# Shaping a nanobody against a BRK domain-containing protein

The target is a BRK domain-containing protein from Cyanophyceae.

Target sequence: MTVVSIGVQGAYTWESYETNLQKLKDWLEQHPEYEVVGPPRRLFYNSPMTPESIKMSEVQIAIALNFPQSPLM

Starting nanobody, numbered sequentially along the chain: QVQLVESGGGLVQAGASLRLSCAASGSGLSSSYHRMGWYRQAPGKQRELVAAISSRGGYTNYADSVKGRFTISRDRAKNMVYLQMNSLKPEDTAVYYCNFRLIDLPSYYGSWGQGTQVTVSS

Predicted starting complex, target first:
């Protein structure tokens, strides 16, 4: 499974999510050869107790190269 | 929600040309981050991507089977997307569907037209 993703350092805010999701949308705009195969996902790597300045997360979109859909798959 | 109406299909002989049109209307069309495209489905086959175009028209992609023969374009002022199909082959026979989707969602989440039949006889 192929993803396009951005790793994020810092607090788990909605604003951070939106900012980094926007970067992925900009990338997708320029790469129509990739089909999106699922909705965006957010991954959180640290507990809520971790100091905000070192929290790590990721925004991902699952993609596939434009393959013809085929019964022989 | 976006409504899509395809037109321009028909019955033609191999080697002919057709131009498909997709008229889009509704809310969400002014979104800067969407993708529109043409898909096709032949009897007994899965729906496949034919051509896609970015929101602003600067980036396009084509299935390998149509590269060099088909051209996707759009008129943003009129909310139209076109597929110019040249050098048609019997293998191009299918129902052609226009699709609109937000850039970060799969095509099956998007809006679809009712389809327009293209039939290419040998």
């Amino acid at each position: 499974m192929t993803v396009v993703s951005i790793g994020v350092q810092g607090a788990y805010t909605w604003e951070s999510y939106e900012t980094n999701l926007q970067k992925l949308k900009d990338w997708l705009e320029q790469h129509p050869e990739y089909e999106v195969v699922g909705p965006p996902r957010r991954l959180f790597y640290n507990s809520p107790m971790t100091p905000e300045s070192i929290k790590m997360s990721e925004v991902q979109i699952a993609i596939a190269l434009n393959f013809p859909q085929s019964p022989l798959m | 929600q976006v409504q899509l109406v395809e037109s321009g299909g028909g019955l033609v002989q191999a080697g002919a040309s057709l131009r498909l049109s997709c008229a889009a209307s509704g809310s969400g069309l002014s979104s800067s981050y969407h993708r529109m495209g043409w898909y096709r489905q032949a009897p007994g086959k899965q729906r496949e991507l034919v051509a896609a175009i970015s929101s602003r028209g600067g980036y396009t992609n084509y299935a390998d089977s149509v590269k060099g023969r088909f051209t996707i374009s759009r008129d943003r002022a009129k909310n139209m997307v076109y597929l110019q199909m040249n050098s048609l082959k019997p293998e191009d026979t299918a129902v052609y569907y226009c699709n609109f989707r937000l850039i970060d969602l799969p095509s099956y989440y998007g809006s679809w037209g009712q389809g327009t039949q293209v039939t290419v006889s040998s």

All structures and changes in binding described here come from computation, not from experiment.

## The three CDRs around the target's helix and loops

What happens with R35->W and S54->T? In CDR1, R35 hydrogen-bonds to the backbone of target L28, P32 and Y34, while S54 in CDR2 rests against target E29. The pair scores far below the starting design, and no reliable binding pose emerges. Tryptophan cannot reproduce arginine's fan of hydrogen bonds, a plausible cause, though neither mutation is tested alone.

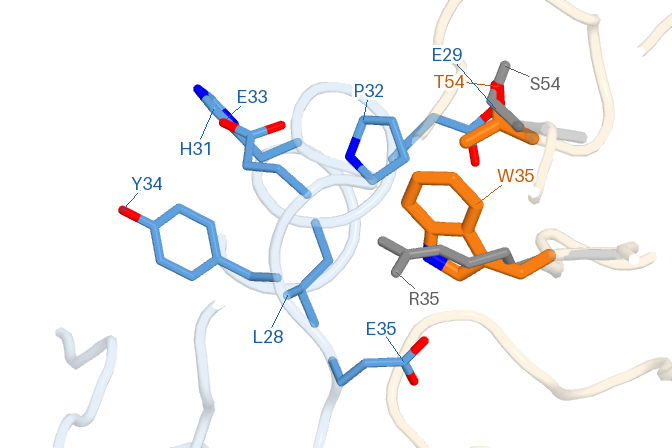
R35->W and S54->T on the earlier pose near target L28, E29, P32 and Y34, with old side chains gray, new ones orange and target residues blue. Dashes in these pictures mark polar contacts in a single prediction; only those that persist from model to model count as bonds in the text.

How do S32->V and L105->S fare? S32 in CDR1 has no lasting target contact, and L105 in CDR3 lies against target P39. Predicted binding is greatly reduced, leaving the pose uncertain. A small, polar serine probably covers the proline ring poorly, but the valine may contribute too.

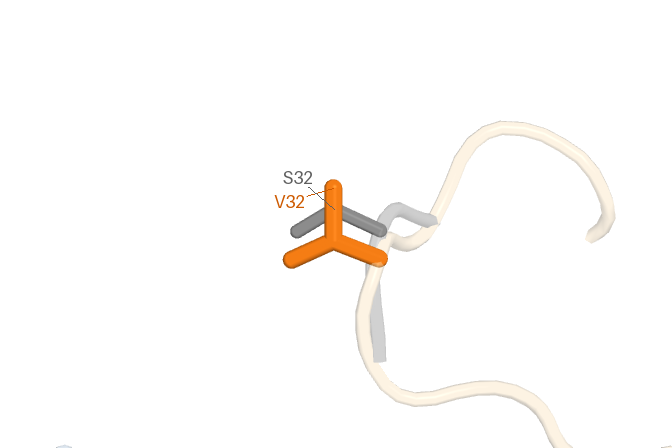
S32->V on the earlier pose, with no target residue close enough to draw.

What does P106->F do in CDR3, where the proline sits against target V36, V37 and G38? The mutation is predicted to be tolerated, with essentially no change, and is not kept. The nanobody shifts, and F106 meets target W14 and Y17 instead. This aromatic contact may offset losses such as the hydrogen bond from binder Y33 to target D26.

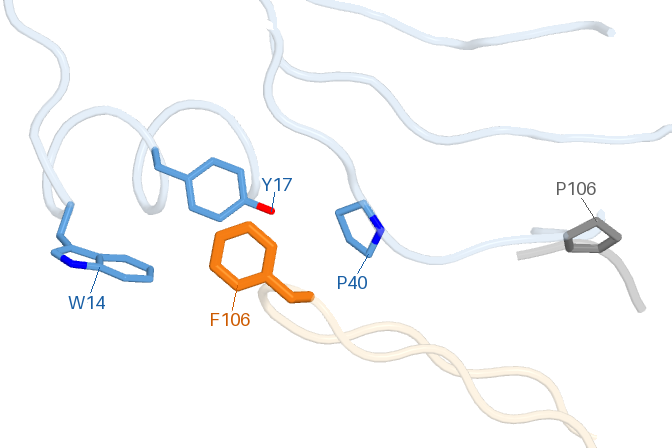
P106->F near target W14, Y17 and P40, with the old binder laid onto the new pose.

What about H34->Y with Y59->A? H34 in CDR1 only grazes target E29, and Y59 in CDR2 leans on target Q30 and P32. The result is a predicted gain, making this the best design so far. The new tyrosine still only grazes E29, while A59 keeps the P32 contact. Binder S54 gains a hydrogen bond to the backbone of target E29, and R35 loses its bond to P32. Removing a bulky ring may let CDR2 settle closer, although the credit cannot be divided.

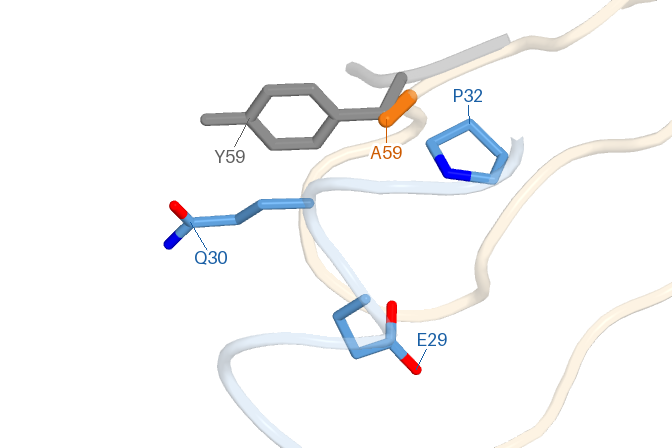
Y59->A beside target E29, Q30 and P32.

How does the design respond to R35->A and R56->L? R35 now bonds to the backbone of target L28 and Y34, and R56 in CDR2 touches target E29 and bonds to it through its own backbone. The predicted loss is large, with no dependable pose. Both replacements of R35 accompany large losses, suggesting that its hydrogen bonds matter, though each comes with a second mutation.

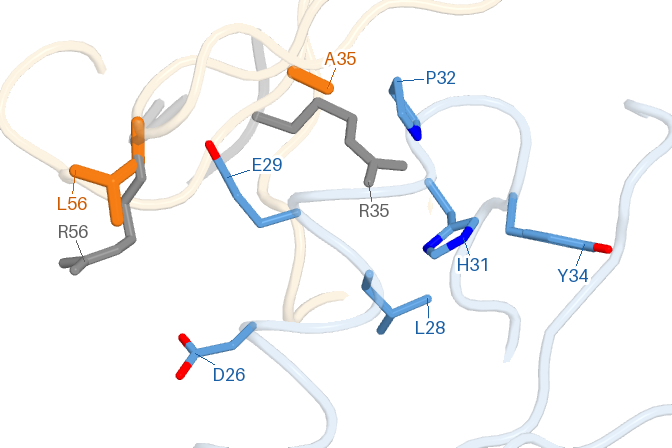
R35->A and R56->L near target L28, E29, P32 and Y34.

## CDR3 and target residues 35 to 40

What follows from P106->R, at the contact with target V36, V37 and G38? It is expected to hurt badly, and the complex cannot be placed with confidence. Since phenylalanine is tolerated here, size alone is an unlikely explanation. More probably, a charge suits this nonpolar patch poorly.

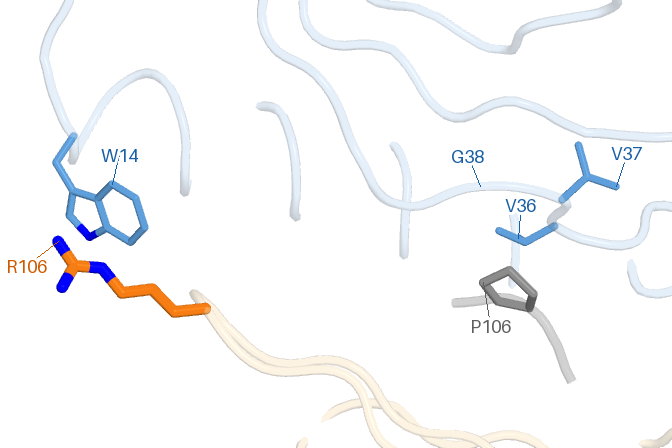
P106->R on the earlier pose near target W14, V36, V37 and G38.

And L105->Y, at the leucine resting on target P39? This is predicted to be advantageous and joins the best design so far. Y105 covers both target P39 and P40, while binder D104 gives up its P40 contact. Aromatic rings stack well on prolines, which would fit both this result and the earlier one with serine.

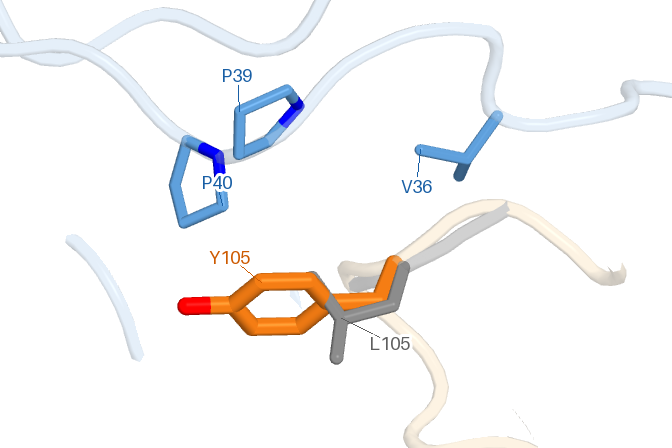
L105->Y beside target V36, P39 and P40.

What is the effect of S107->T, where the serine just brushes target E35? It scores far below the best design so far. T107 forms a hydrogen bond to E35, while framework residue L49 loses contact with target F67. These small changes hardly explain the drop, but they show that an added hydrogen bond need not mean better predicted binding.

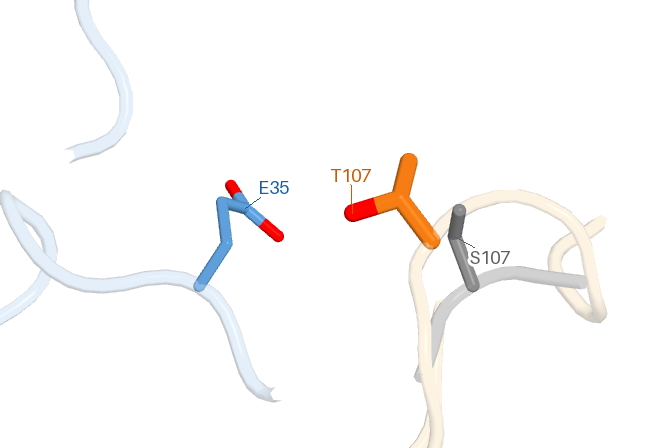
S107->T beside target E35.

Does G110->Y matter, given that this glycine makes no steady contact with the target? It is predicted to be very damaging, and no convincing pose is found. Glycine allows backbone angles that other residues resist, so CDR3 may need it to hold its shape.

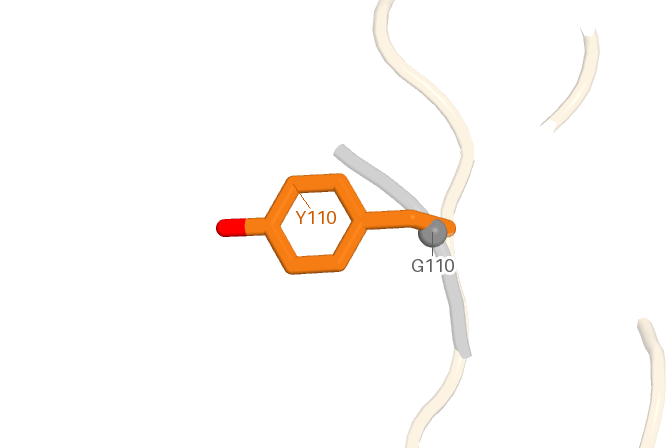
G110->Y on the earlier pose, with no target residue near enough to show.

## CDR1 and CDR2 at target E29

What comes of S30->P with S54->T? S30 in CDR1 stays clear of the target, while S54 touches target E29 and bonds to its backbone. Predicted binding is improved, and both mutations enter the best design so far. P30 also stays clear, but T54 adds a bond to the E29 side chain and touches target P32. The backbones of binder Y33 and Y34 now bond to E29 too, and R35 trades its bond to target L28 for one to P32.

Threonine may fill the space better while keeping a hydroxyl, and proline may stiffen CDR1, but their effects are not separated. The result also points to R35->W as the likelier cause of the first round's loss.

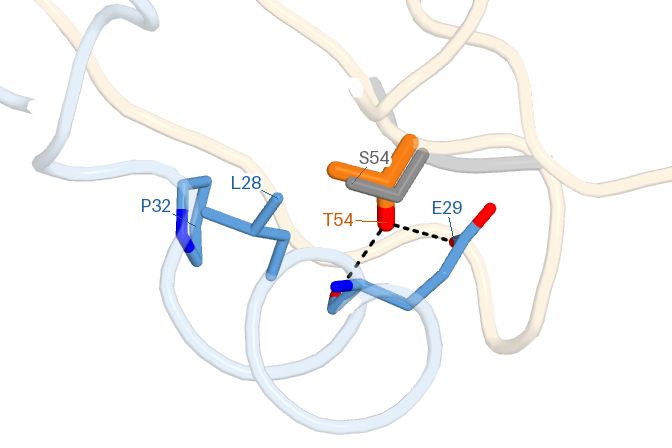
S54->T beside target L28, E29 and P32.

## CDR3 and CDR1 in and around the interface

How do R101->P and Y108->R play out in CDR3? R101 forms a salt bridge with target E35, and Y108 lightly touches target V37 and G38. Together they bring a large predicted loss. Neither new residue holds a target contact, and binder Y33 loses its hydrogen bonds to target Q22 and D26. A new salt bridge from binder R56 to D26 apparently cannot compensate. Losing the charge pair at E35 is a likely contributor.

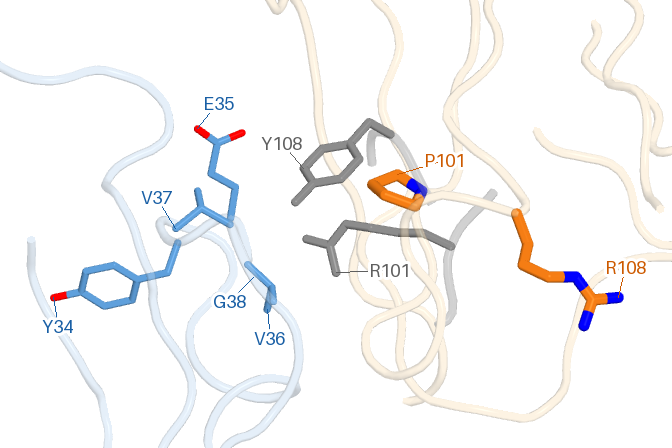
R101->P and Y108->R near target E35, V36, V37 and G38.

What if Y108->F accompanies G110->Y? The tyrosine skims target V37 and G38, and the glycine has no regular partner. The variant scores far below the best design so far and lacks a trustworthy pose. G110->Y is damaging by itself, so this round says little about F108.

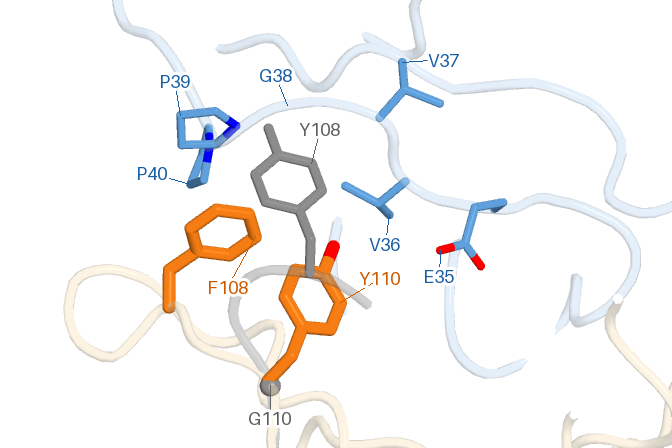
Y108->F and G110->Y on the earlier pose near target residues E35 to P40.

Where does Y34->I with G110->Y lead? Binder Y34 bonds through its backbone to target E29, while G110 remains out of contact. Predicted binding is sharply reduced. The pose shifts, I34 meets target K25, Y110 finds no partner, and binder Y33 loses target Q22 and K25. The glycine replacement could again be enough to account for the loss.

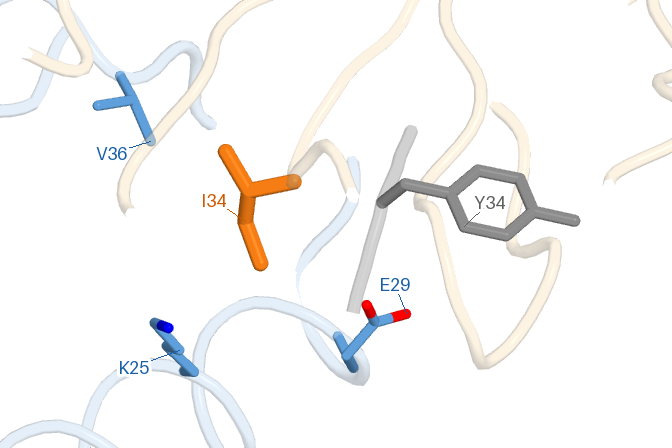
Y34->I near target K25, E29 and V36.

What do S31->G and Y108->F bring? S31 in CDR1 has no persistent contact, and Y108 sits at the fringe of target V37 and G38. The pair is expected to hurt considerably. G31 makes no contact, and F108 only grazes target L72. Binder Y33 and Y34 lose their backbone bonds to target E29, and R35 loses a bond to target N66. A looser CDR1 or the missing tyrosine hydroxyl could be responsible.

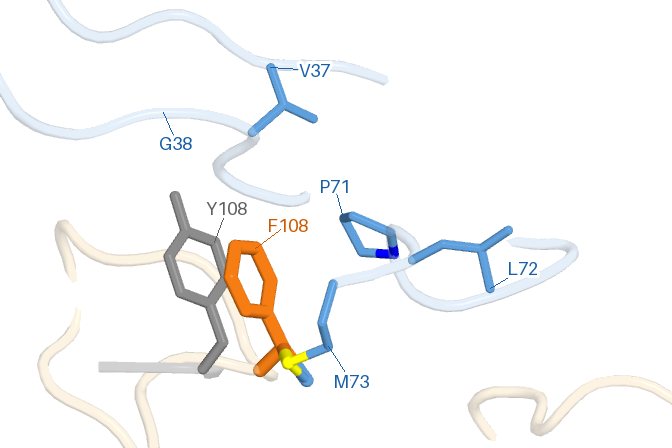
Y108->F near target V37, G38 and L72.

What happens when P106->R is paired with Y108->F? Both old residues lie by target V37 and G38, the proline more closely and also against V36. A large predicted loss follows, with the pose unresolved. This matches P106->R alone, so F108 offers no evident rescue.

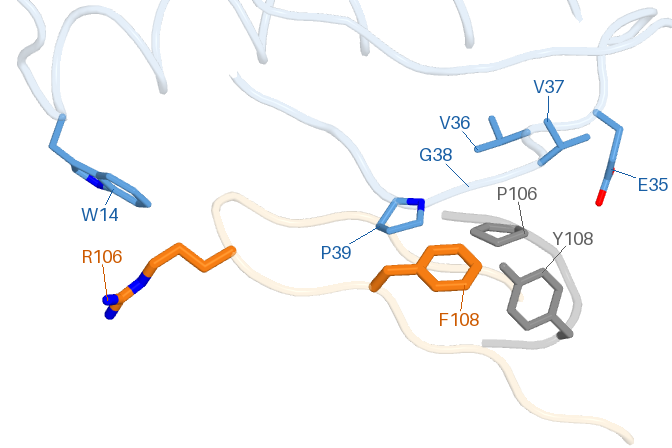
P106->R and Y108->F on the earlier pose near target W14, V36, V37 and G38.

How about M36->Y with Y108->F? M36 in CDR1 has no stable target contact, and Y108 has only its glancing one with target V37 and G38. The combination is predicted to be strongly damaging. Neither new ring engages the target, and again binder Y33 and Y34 lose their bonds to target E29, as does R35 to N66. The repeated pattern casts suspicion on Y108->F, although it is never tested alone.

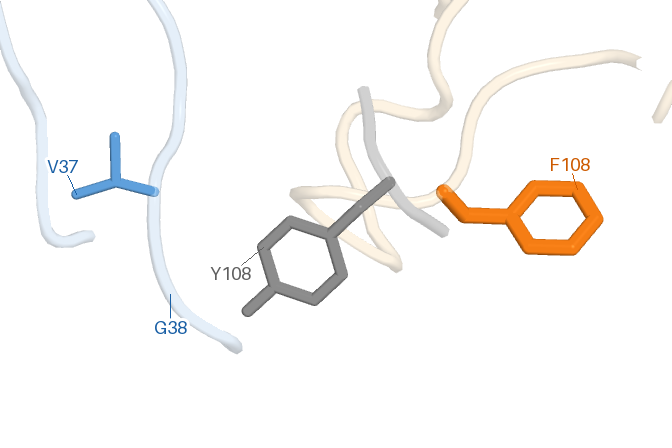
Y108->F near target V37 and G38.

## The whole interface

The best design overall carries S30->P, H34->Y, S54->T, Y59->A and L105->Y. It scores far above the starting nanobody, with moderate confidence in its predicted interface.

Final sequence: QVQLVESGGGLVQAGASLRLSCAASGSGLPSSYYRMGWYRQAPGKQRELVAAITSRGGATNYADSVKGRFTISRDRAKNMVYLQMNSLKPEDTAVYYCNFRLIDYPSYYGSWGQGTQVTVSS

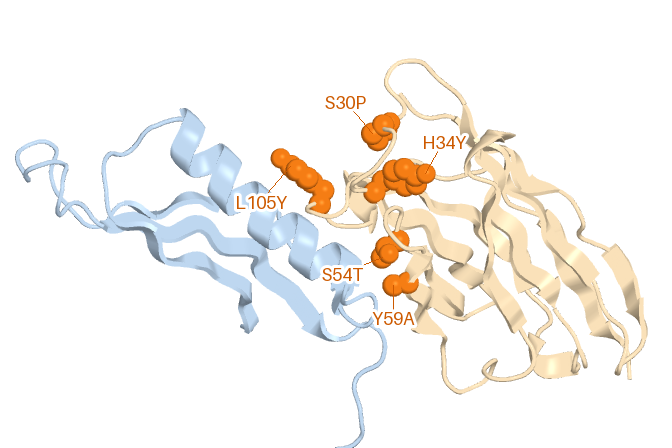
The final complex, with the target pale blue, the binder pale orange and side chains that differ from the start as orange spheres.

The predictions favor a binder that surrounds target E29 with hydrogen bonds, here from the hydroxyls of T54 and S55 and the backbones of CDR1 and CDR2. Binder Y33 lies along the same helix, bonding to target Q22 and D26, and I103 adds nonpolar contact with K25 and L28. Arginines at binder positions 35 and 101 pair with target E35, with R35 also bonding to the target's backbone. A small residue at 59 suffices against target P32.

In CDR3, the predictions favor an aromatic ring at 105 over target P39 and P40, and a nonpolar residue at 106. They argue against arginine at 106, threonine at 107 and tyrosine in place of G110. Less certainly, since these are only changed in pairs, they favor leaving R35, R101 and Y108 as they are.